Q: The target is the bacterial FAD assembly factor SdhE, with this sequence: MPQPETSERRKRLLHRSRYRGCLEADILLGRFAAAHLPAFDDRLLDQFEALLEEPDVDILAWVTGRLPVPARHDNDVMHLLRRFRPAG

The starting design is a 66-residue minibinder: SPGPAAVDLYASLLFDRFPPEAGLSPEEVRREVKRLREEKRGGPPSVFSDATVDAAVDLYLERRAQ

The two are predicted to dock like this:
Amino acid sequence: MPQPETSERRKRLLHRSRYRGCLEADILLGRFAAAHLPAFDDRLLDQFEALLEEPDVDILAWVTGRLPVPARHDNDVMHLLRRFRPAG
Amino acid sequence: SPGPAAVDLYASLLFDRFPPEAGLSPEEVRREVKRLREEKRGGPPSVFSDATVDAAVDLYLERRAQ
Repeated sequence: MPQPETSERRKRLLHRSRYRGCLEADILLGRFAAAHLPAFDDRLLDQFEALLEEPDVDILAWVTGRLPVPARHDNDVMHLLRRFRPAG
Repeated sequence: SPGPAAVDLYASLLFDRFPPEAGLSPEEVRREVKRLREEKRGGPPSVFSDATVDAAVDLYLERRAQ
């Protein structure tokens, strides 16, 4: 059972994922966060939080393979995100 | 031509935004996608080119019809 502080962290990260102001990122990151955050441990939460600090244009370019994933984000969260499809 | 990973991802975003049960015609989908992209005209350039989005709409409509 998650602790209250971790539950609040997950709520904040979900909000940051859903309301980025970019249609494509809102859907992708919002759906990804809803599906995955409940099961993330602190290590994965740290990785995801660091990713959300990046501009949407960069995140989307890495996910689609248009740009190589930088070493700082070459991690389990990126692997999950690149495989994730919101509606299918 | 647009990359297949980008087209596939965008098509899945379209399924989320326009689920088949919403009942939009192909013309309504194309119009709404155009509207949403024009809404962004003053903002940062999209990662998804017009060609990618057009291919993704075609793919979405094809998959939806199956």

A: Every structure and every effect on binding described here is computed, not measured.

Q: In trial 1, are R to Y at binder position 17 and L to F at position 36 tolerated without loss of affinity?

A: No, predicted affinity is lost, so the starting design remains the template, the best design so far. In the binder's first helix, R17 only grazes target I27, whereas Y17 rests against target L23. In the second helix, F36 meets that same leucine, as L36 does. Binder Y10 loses its hydrogen bond to target E24. Two rings around one leucine may shift the fit, but neither can be singled out.

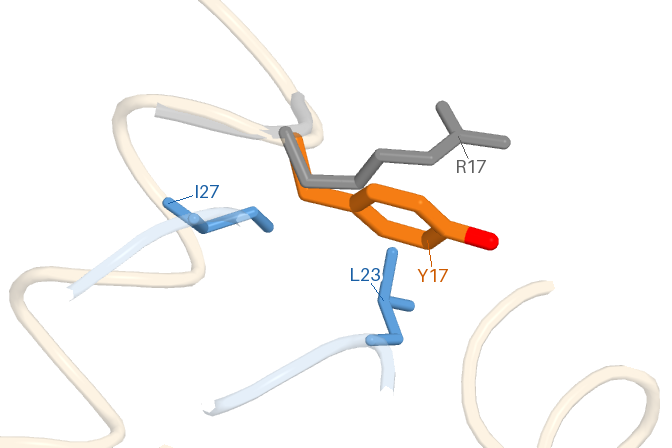
R to Y at position 17 near target L23 and I27, with the old side chain gray, the new one orange and target residues blue. Only one of the repeated predictions is pictured each time, with dashes for its possible hydrogen bonds; the text counts only contacts that most of the models share.

Q: Do A to S at position 6 and S to R at position 12 help or hurt?

A: They hurt predicted binding badly. Both lie in the first helix. Binder A6 sits against target T64, which serine hardly touches. R12 contacts target R85 and P86, bringing two positive charges close together. Binder R37 gains a salt bridge to target E24, but binder D8 loses its bridge to target R85, and binder L9 leaves target L28 and R85. Repulsion is a plausible cause, though the serine may contribute.

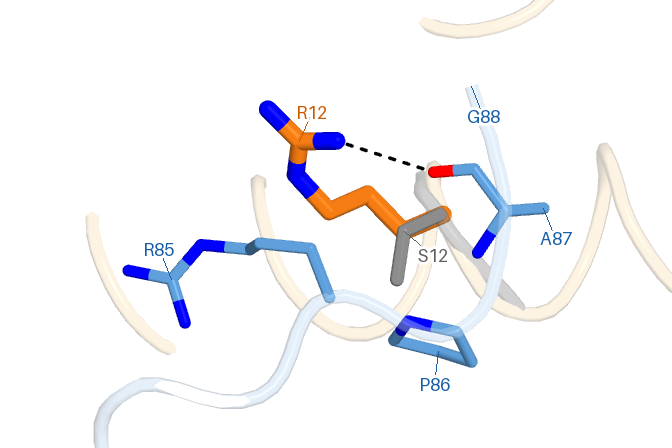
S to R at position 12, with target R85, P86, A87 and G88.

Q: Are V to F at position 47 and F to A at position 48 likely to make the binder stickier?

A: No, it is predicted to be far less sticky. In the template's loop, V47 lies against target V57, L60 and A61, and F48 against target E24, L60 and T64. The new F47 takes over E24 and L60, while A48 has no lasting contact. Binder A5 reaches target T64 and binder S46 hydrogen-bonds to target E24, but one ring apparently cannot replace two fitted hydrophobic side chains.

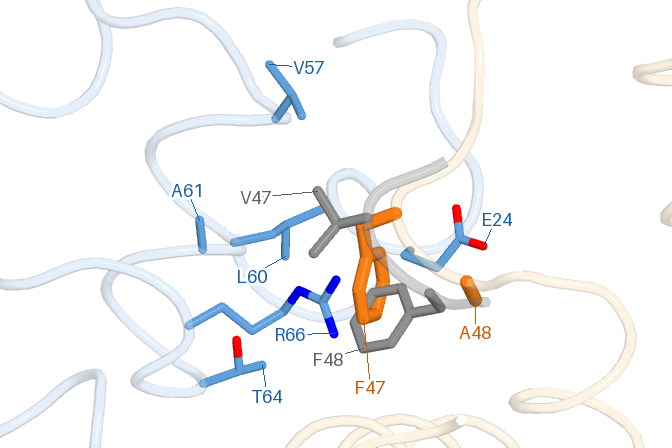
V to F at position 47 and F to A at position 48, with target E24, V57, L60, A61 and T64.

Q: Would the variant with K to M at position 40 bind less well than the template?

A: No, it is predicted to bind better, and it becomes the template. The loop lysine hydrogen-bonds to the backbone of target G21, whereas methionine lies against target E24. That packing seems to outweigh losing both the lysine's bond and the one from binder Y10 to target E24.

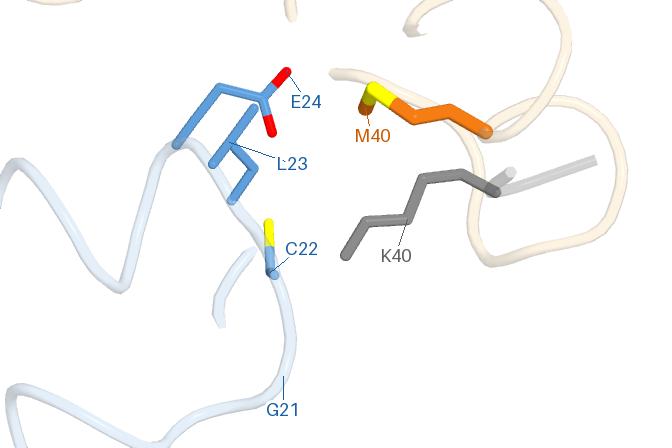
K to M at position 40, with target G21, C22, L23 and E24.

Q: Do V to I at position 47 and F to Y at position 48 improve recognition of the target?

A: No, predicted recognition worsens greatly. The original pair covers the hydrophobic patch around target L60, but the variant cannot be placed reliably, so its contacts are unknown. The changes add only a carbon and a hydroxyl group, which suggests a tight fit at one or both positions.

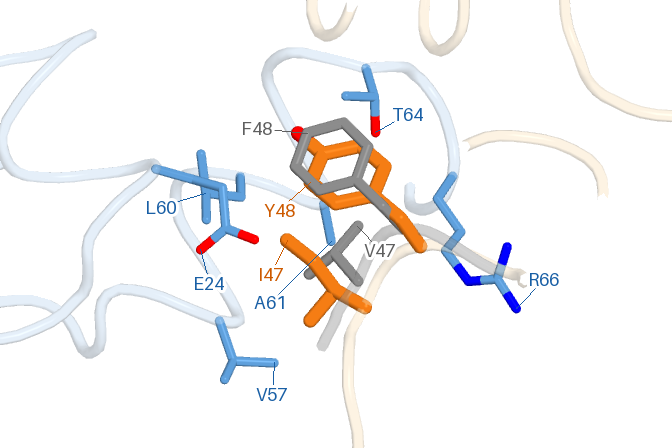
V to I at position 47 and F to Y at position 48, laid onto the template's pose near target E24, V57, L60 and T64.

Q: Were the binder to carry D to W at position 8 and D to V at position 16, how would it fare?

A: Likely worse than the template, by the prediction. These first-helix aspartates form salt bridges, D8 with target R85 and D16 with target R31, and both bridges disappear. W8 finds no stable partner, while V16 still touches target I27 and R31 and adds P86 and A87. Binder L9, L13 and L36 gain some packing, but L9 and S12 leave target R85. The added hydrophobic contact seems a poor exchange for the charge pairs.

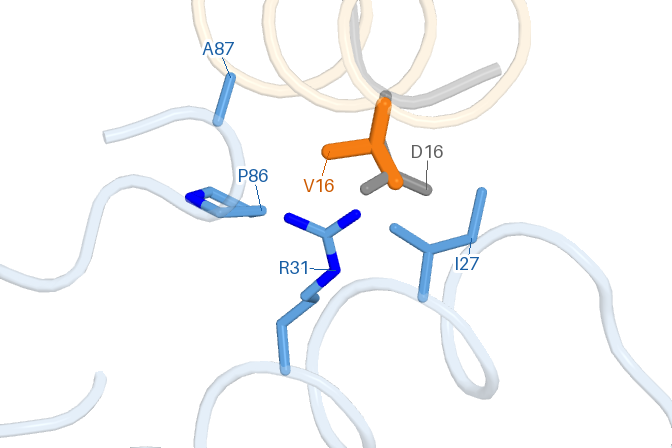
D to V at position 16, with target I27, R31, P86 and A87.

Q: Are R to L at position 17 and G to P at position 42 tolerated without loss of affinity?

A: Yes, and predicted affinity even improves, so both join M40 in the template. L17 settles against target I27, which arginine only skims. Loop position 42 has no persistent contact before or after. Binder Y10 regains its hydrogen bond to target E24, binder L13 meets target P86, and binder M40 moves from target E24 to L23. Binder S12 loses a hydrogen bond to the backbone of target A87, and binder V47 leaves target V57. Leucine may suit its nonpolar neighbor and proline may stiffen the loop, but this trial cannot separate them.

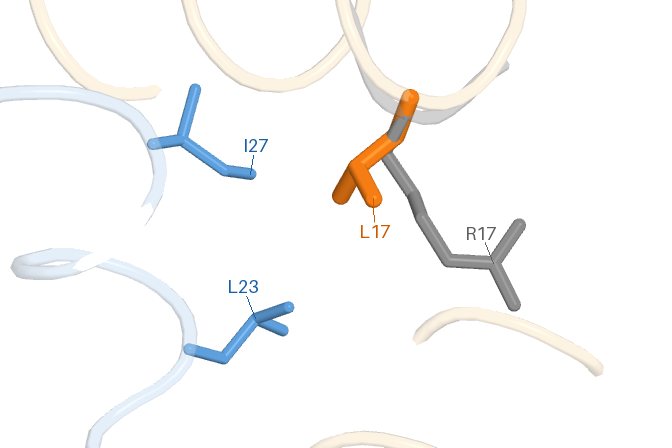
R to L at position 17, with target L23 and I27.

Q: Do L to T at position 17 and V to D at position 47 help or hurt?

A: They hurt, with a large predicted loss. T17 gives up most of leucine's contact with target I27. Where binder V47 covers target L60, A61 and T64, aspartate leaves L60, hydrogen-bonds to T64 and the backbone of A61, and forms a salt bridge with target R66. Those bonds may not repay the lost hydrophobic packing at both positions and the cost of stripping water from a charge.

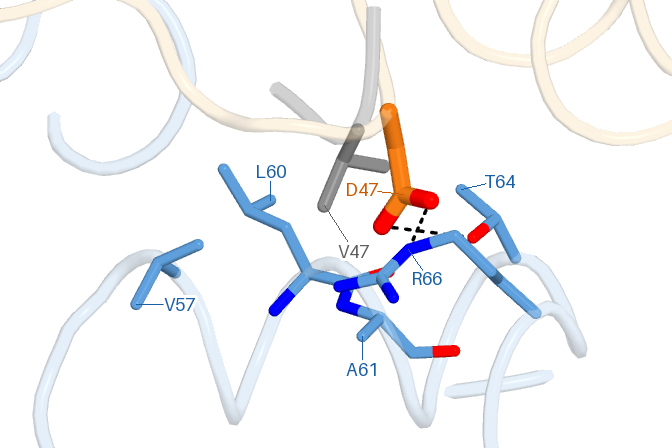
V to D at position 47, with target L60, A61, T64 and R66.

Q: Are R to Y at position 41 and S to N at position 46 likely to make the binder stickier?

A: No, predicted binding is about the same, and the template stays. In the loop, Y41 presses against target G21, C22 and L23, where arginine only brushes the first two. Position 46 trades faint contact with target V57 and R66 for faint contact with target E24. Binder M40 loses target L23, and binder V47 exchanges target A61 and T64 for V57, so gains and losses may cancel.

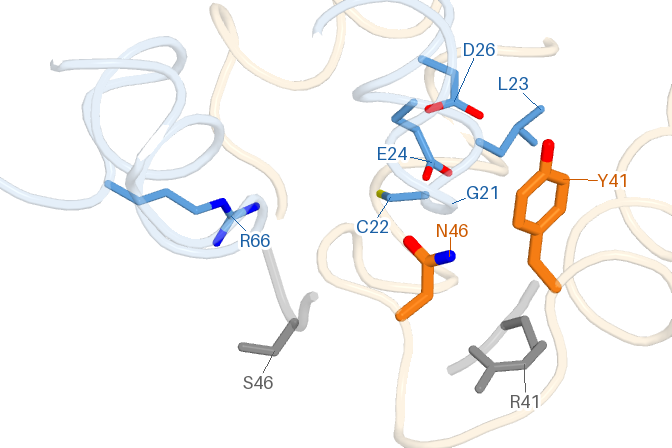
R to Y at position 41 and S to N at position 46, with target G21, C22, L23, E24 and R66.

Q: Would S to A at position 12 with V to P at position 47 bind less well than the template?

A: Yes, less well in the prediction. A12 touches target R85 just as serine does. P47 contacts target V57 and L60, giving up valine's hold on A61 and T64. The contacts point toward the proline, although a paired change cannot establish that.

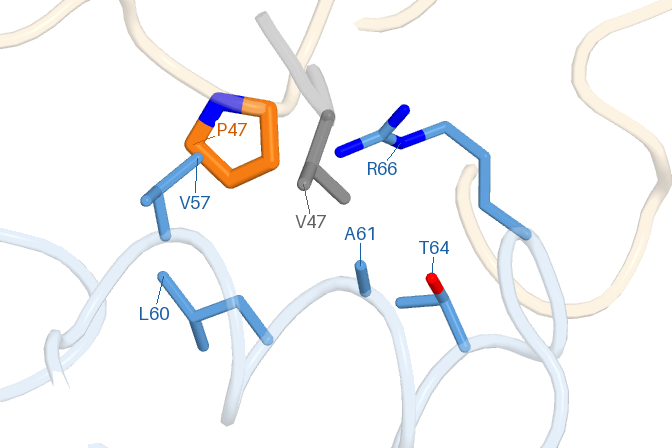
V to P at position 47 in the double variant, with target V57, L60, A61 and T64.

Q: Does V to P at position 47 alone improve recognition?

A: No, predicted recognition worsens, with the same loss of target A61 and T64. Proline is therefore harmful without the change at position 12. It is nonpolar, but its ring restricts the backbone and probably cannot fill the space that valine does.

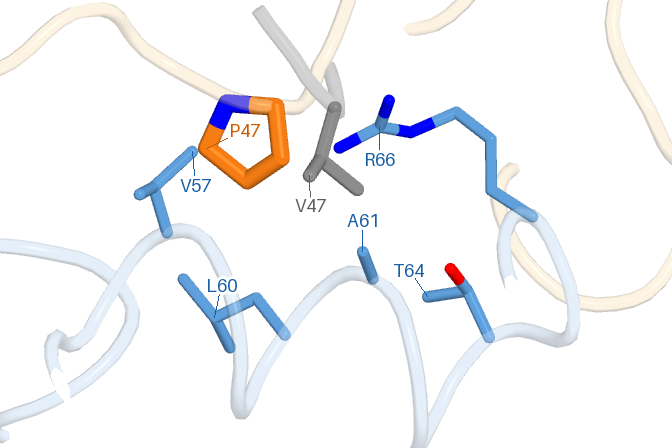
V to P at position 47 alone, with target V57, L60, A61 and T64.

Q: Were the binder to carry L to N at position 9 and S to I at position 46, how would it fare?

A: It is expected to fare far worse than the template. L9, in the first helix, nestles against target L28 and R85, while binder S46 only grazes target V57 and R66. No trustworthy bound arrangement emerges for the variant. Making a packed leucine polar is a plausible cause, but the isoleucine could also matter.

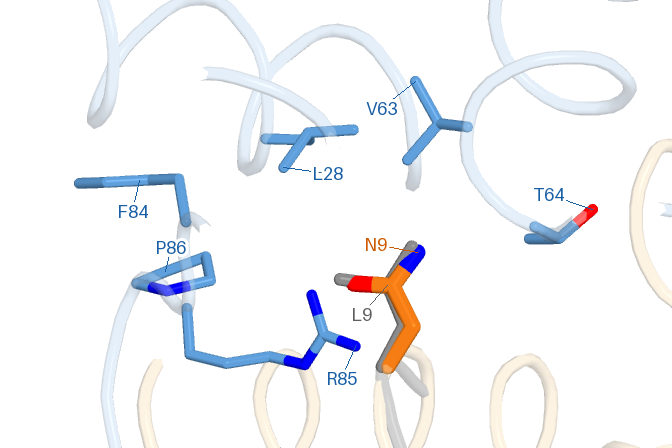
L to N at position 9, laid onto the template's pose near target L28, F84, R85 and P86.

Q: Are S to D at position 46 and F to R at position 48 tolerated without loss of affinity?

A: No, predicted affinity falls sharply. The changes put charges at the lightly engaged position 46 and in place of the ring that meets target E24, L60 and T64. The variant's placement is too uncertain to read contacts from. Arginine could in principle pair with target E24, but it is probably a poor substitute against L60.

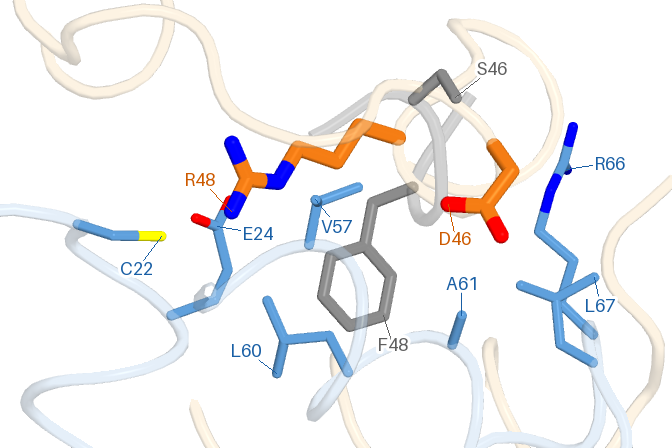
S to D at position 46 and F to R at position 48, laid onto the template's pose near target E24, V57, L60 and R66.

Q: Do A to S at position 6 and F to V at position 48 help or hurt?

A: They hurt predicted binding severely, leaving no dependable picture of the complex. In the template, both residues touch target T64, and F48 also spans target E24 and L60. Valine is hydrophobic but may be too short. The same serine appears in the poorly performing variant of trial 2, however, so the blame remains open.

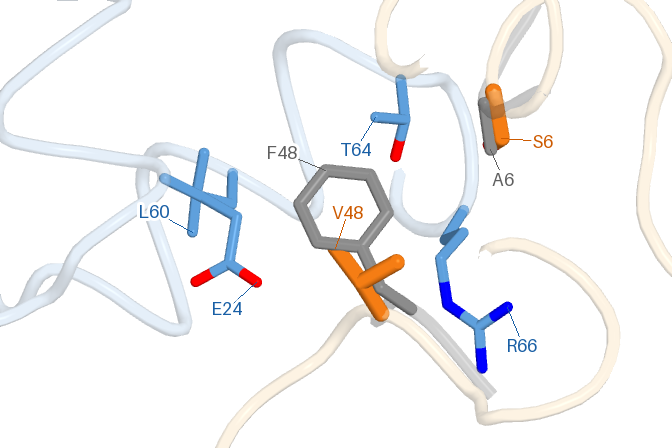
A to S at position 6 and F to V at position 48, with target E24, L60, T64 and R66.

Q: Are L to A at position 9 and R to K at position 41 likely to make the binder stickier?

A: No, it is predicted to be much less sticky, and where it sits is unclear. Lysine preserves the charge of an arginine that only skims target G21 and C22. Alanine removes most of the side chain that reaches target L28 and R85. Alongside trial 12, this suggests that binder L9 is an anchor, though neither trial isolates it.

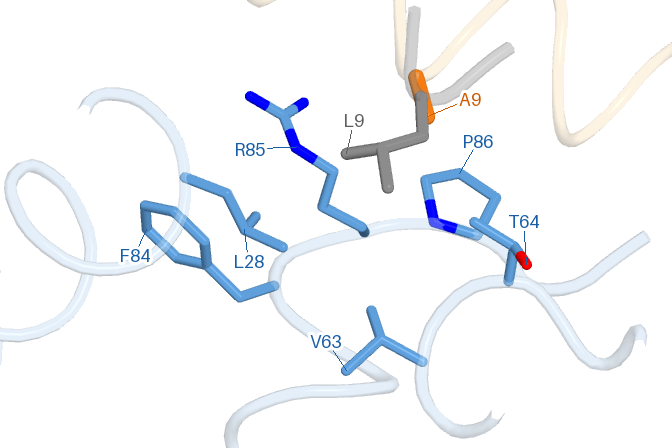
L to A at position 9, with target L28, F84, R85 and P86.

Q: Would G to D at position 3 with M to R at position 40 bind less well than the template?

A: No, it is predicted to bind better, and both changes are kept. R40 retains methionine's packing against target L23 and adds a salt bridge to target D26. In the binder's opening loop, D3 brushes target T64, where glycine has no steady contact, and binder F48 loses its contact with that threonine. The new bridge is a likely contributor, though it is not tested alone. Since lysine does worse than methionine here, positive charge by itself seems insufficient.

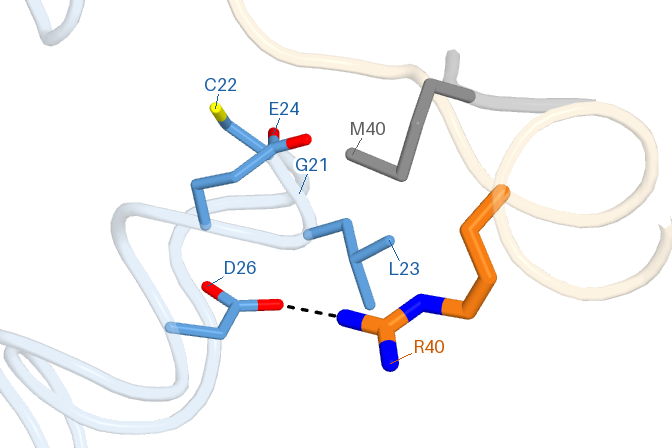
M to R at position 40, with target G21, C22, L23, E24 and D26.

Q: Which design is best overall?

A: The one from trial 16, which is predicted to bind far better than the start and has a confidently modelled interface. It carries G to D at position 3, R to L at position 17, K to R at position 40 and G to P at position 42: SPDPAAVDLYASLLFDLFPPEAGLSPEEVRREVKRLREERRPGPPSVFSDATVDAAVDLYLERRAQ

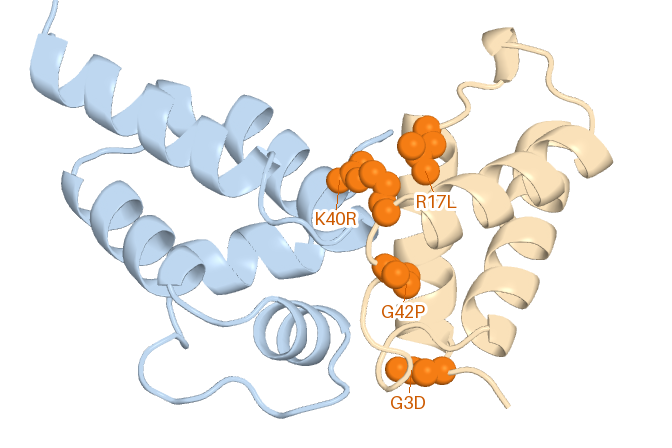
The whole final complex, with the target pale blue, the binder pale orange and side chains that differ from the start as orange spheres.

Q: What does this target want from a binder?

A: Along the binder's first helix, the predictions favor leucines at 9, 13 and 17 facing the patch around target I27 and L28, and a small alanine at 6 against target T64. Around them, binder D8 and D16 pair with target R85 and R31, while binder Y10 and, from the second helix, R37 engage target E24.

In the loop, they favor valine at 47 and phenylalanine at 48 over target L60, and a long side chain at 40, with arginine reaching both target L23 and D26. In the final model, binder R41 also bonds to the backbone of target G21 and L23 and pairs with target D56, and the neighboring binder P42 may steady it.

They disfavor removing the acids at 8 and 16, placing a positive charge beside target R85, shrinking position 9 or making it polar, and altering 47 or 48, where every variant tried fares worse. Most of these lessons come from paired changes, so the overall pattern is firmer than the role of any single residue.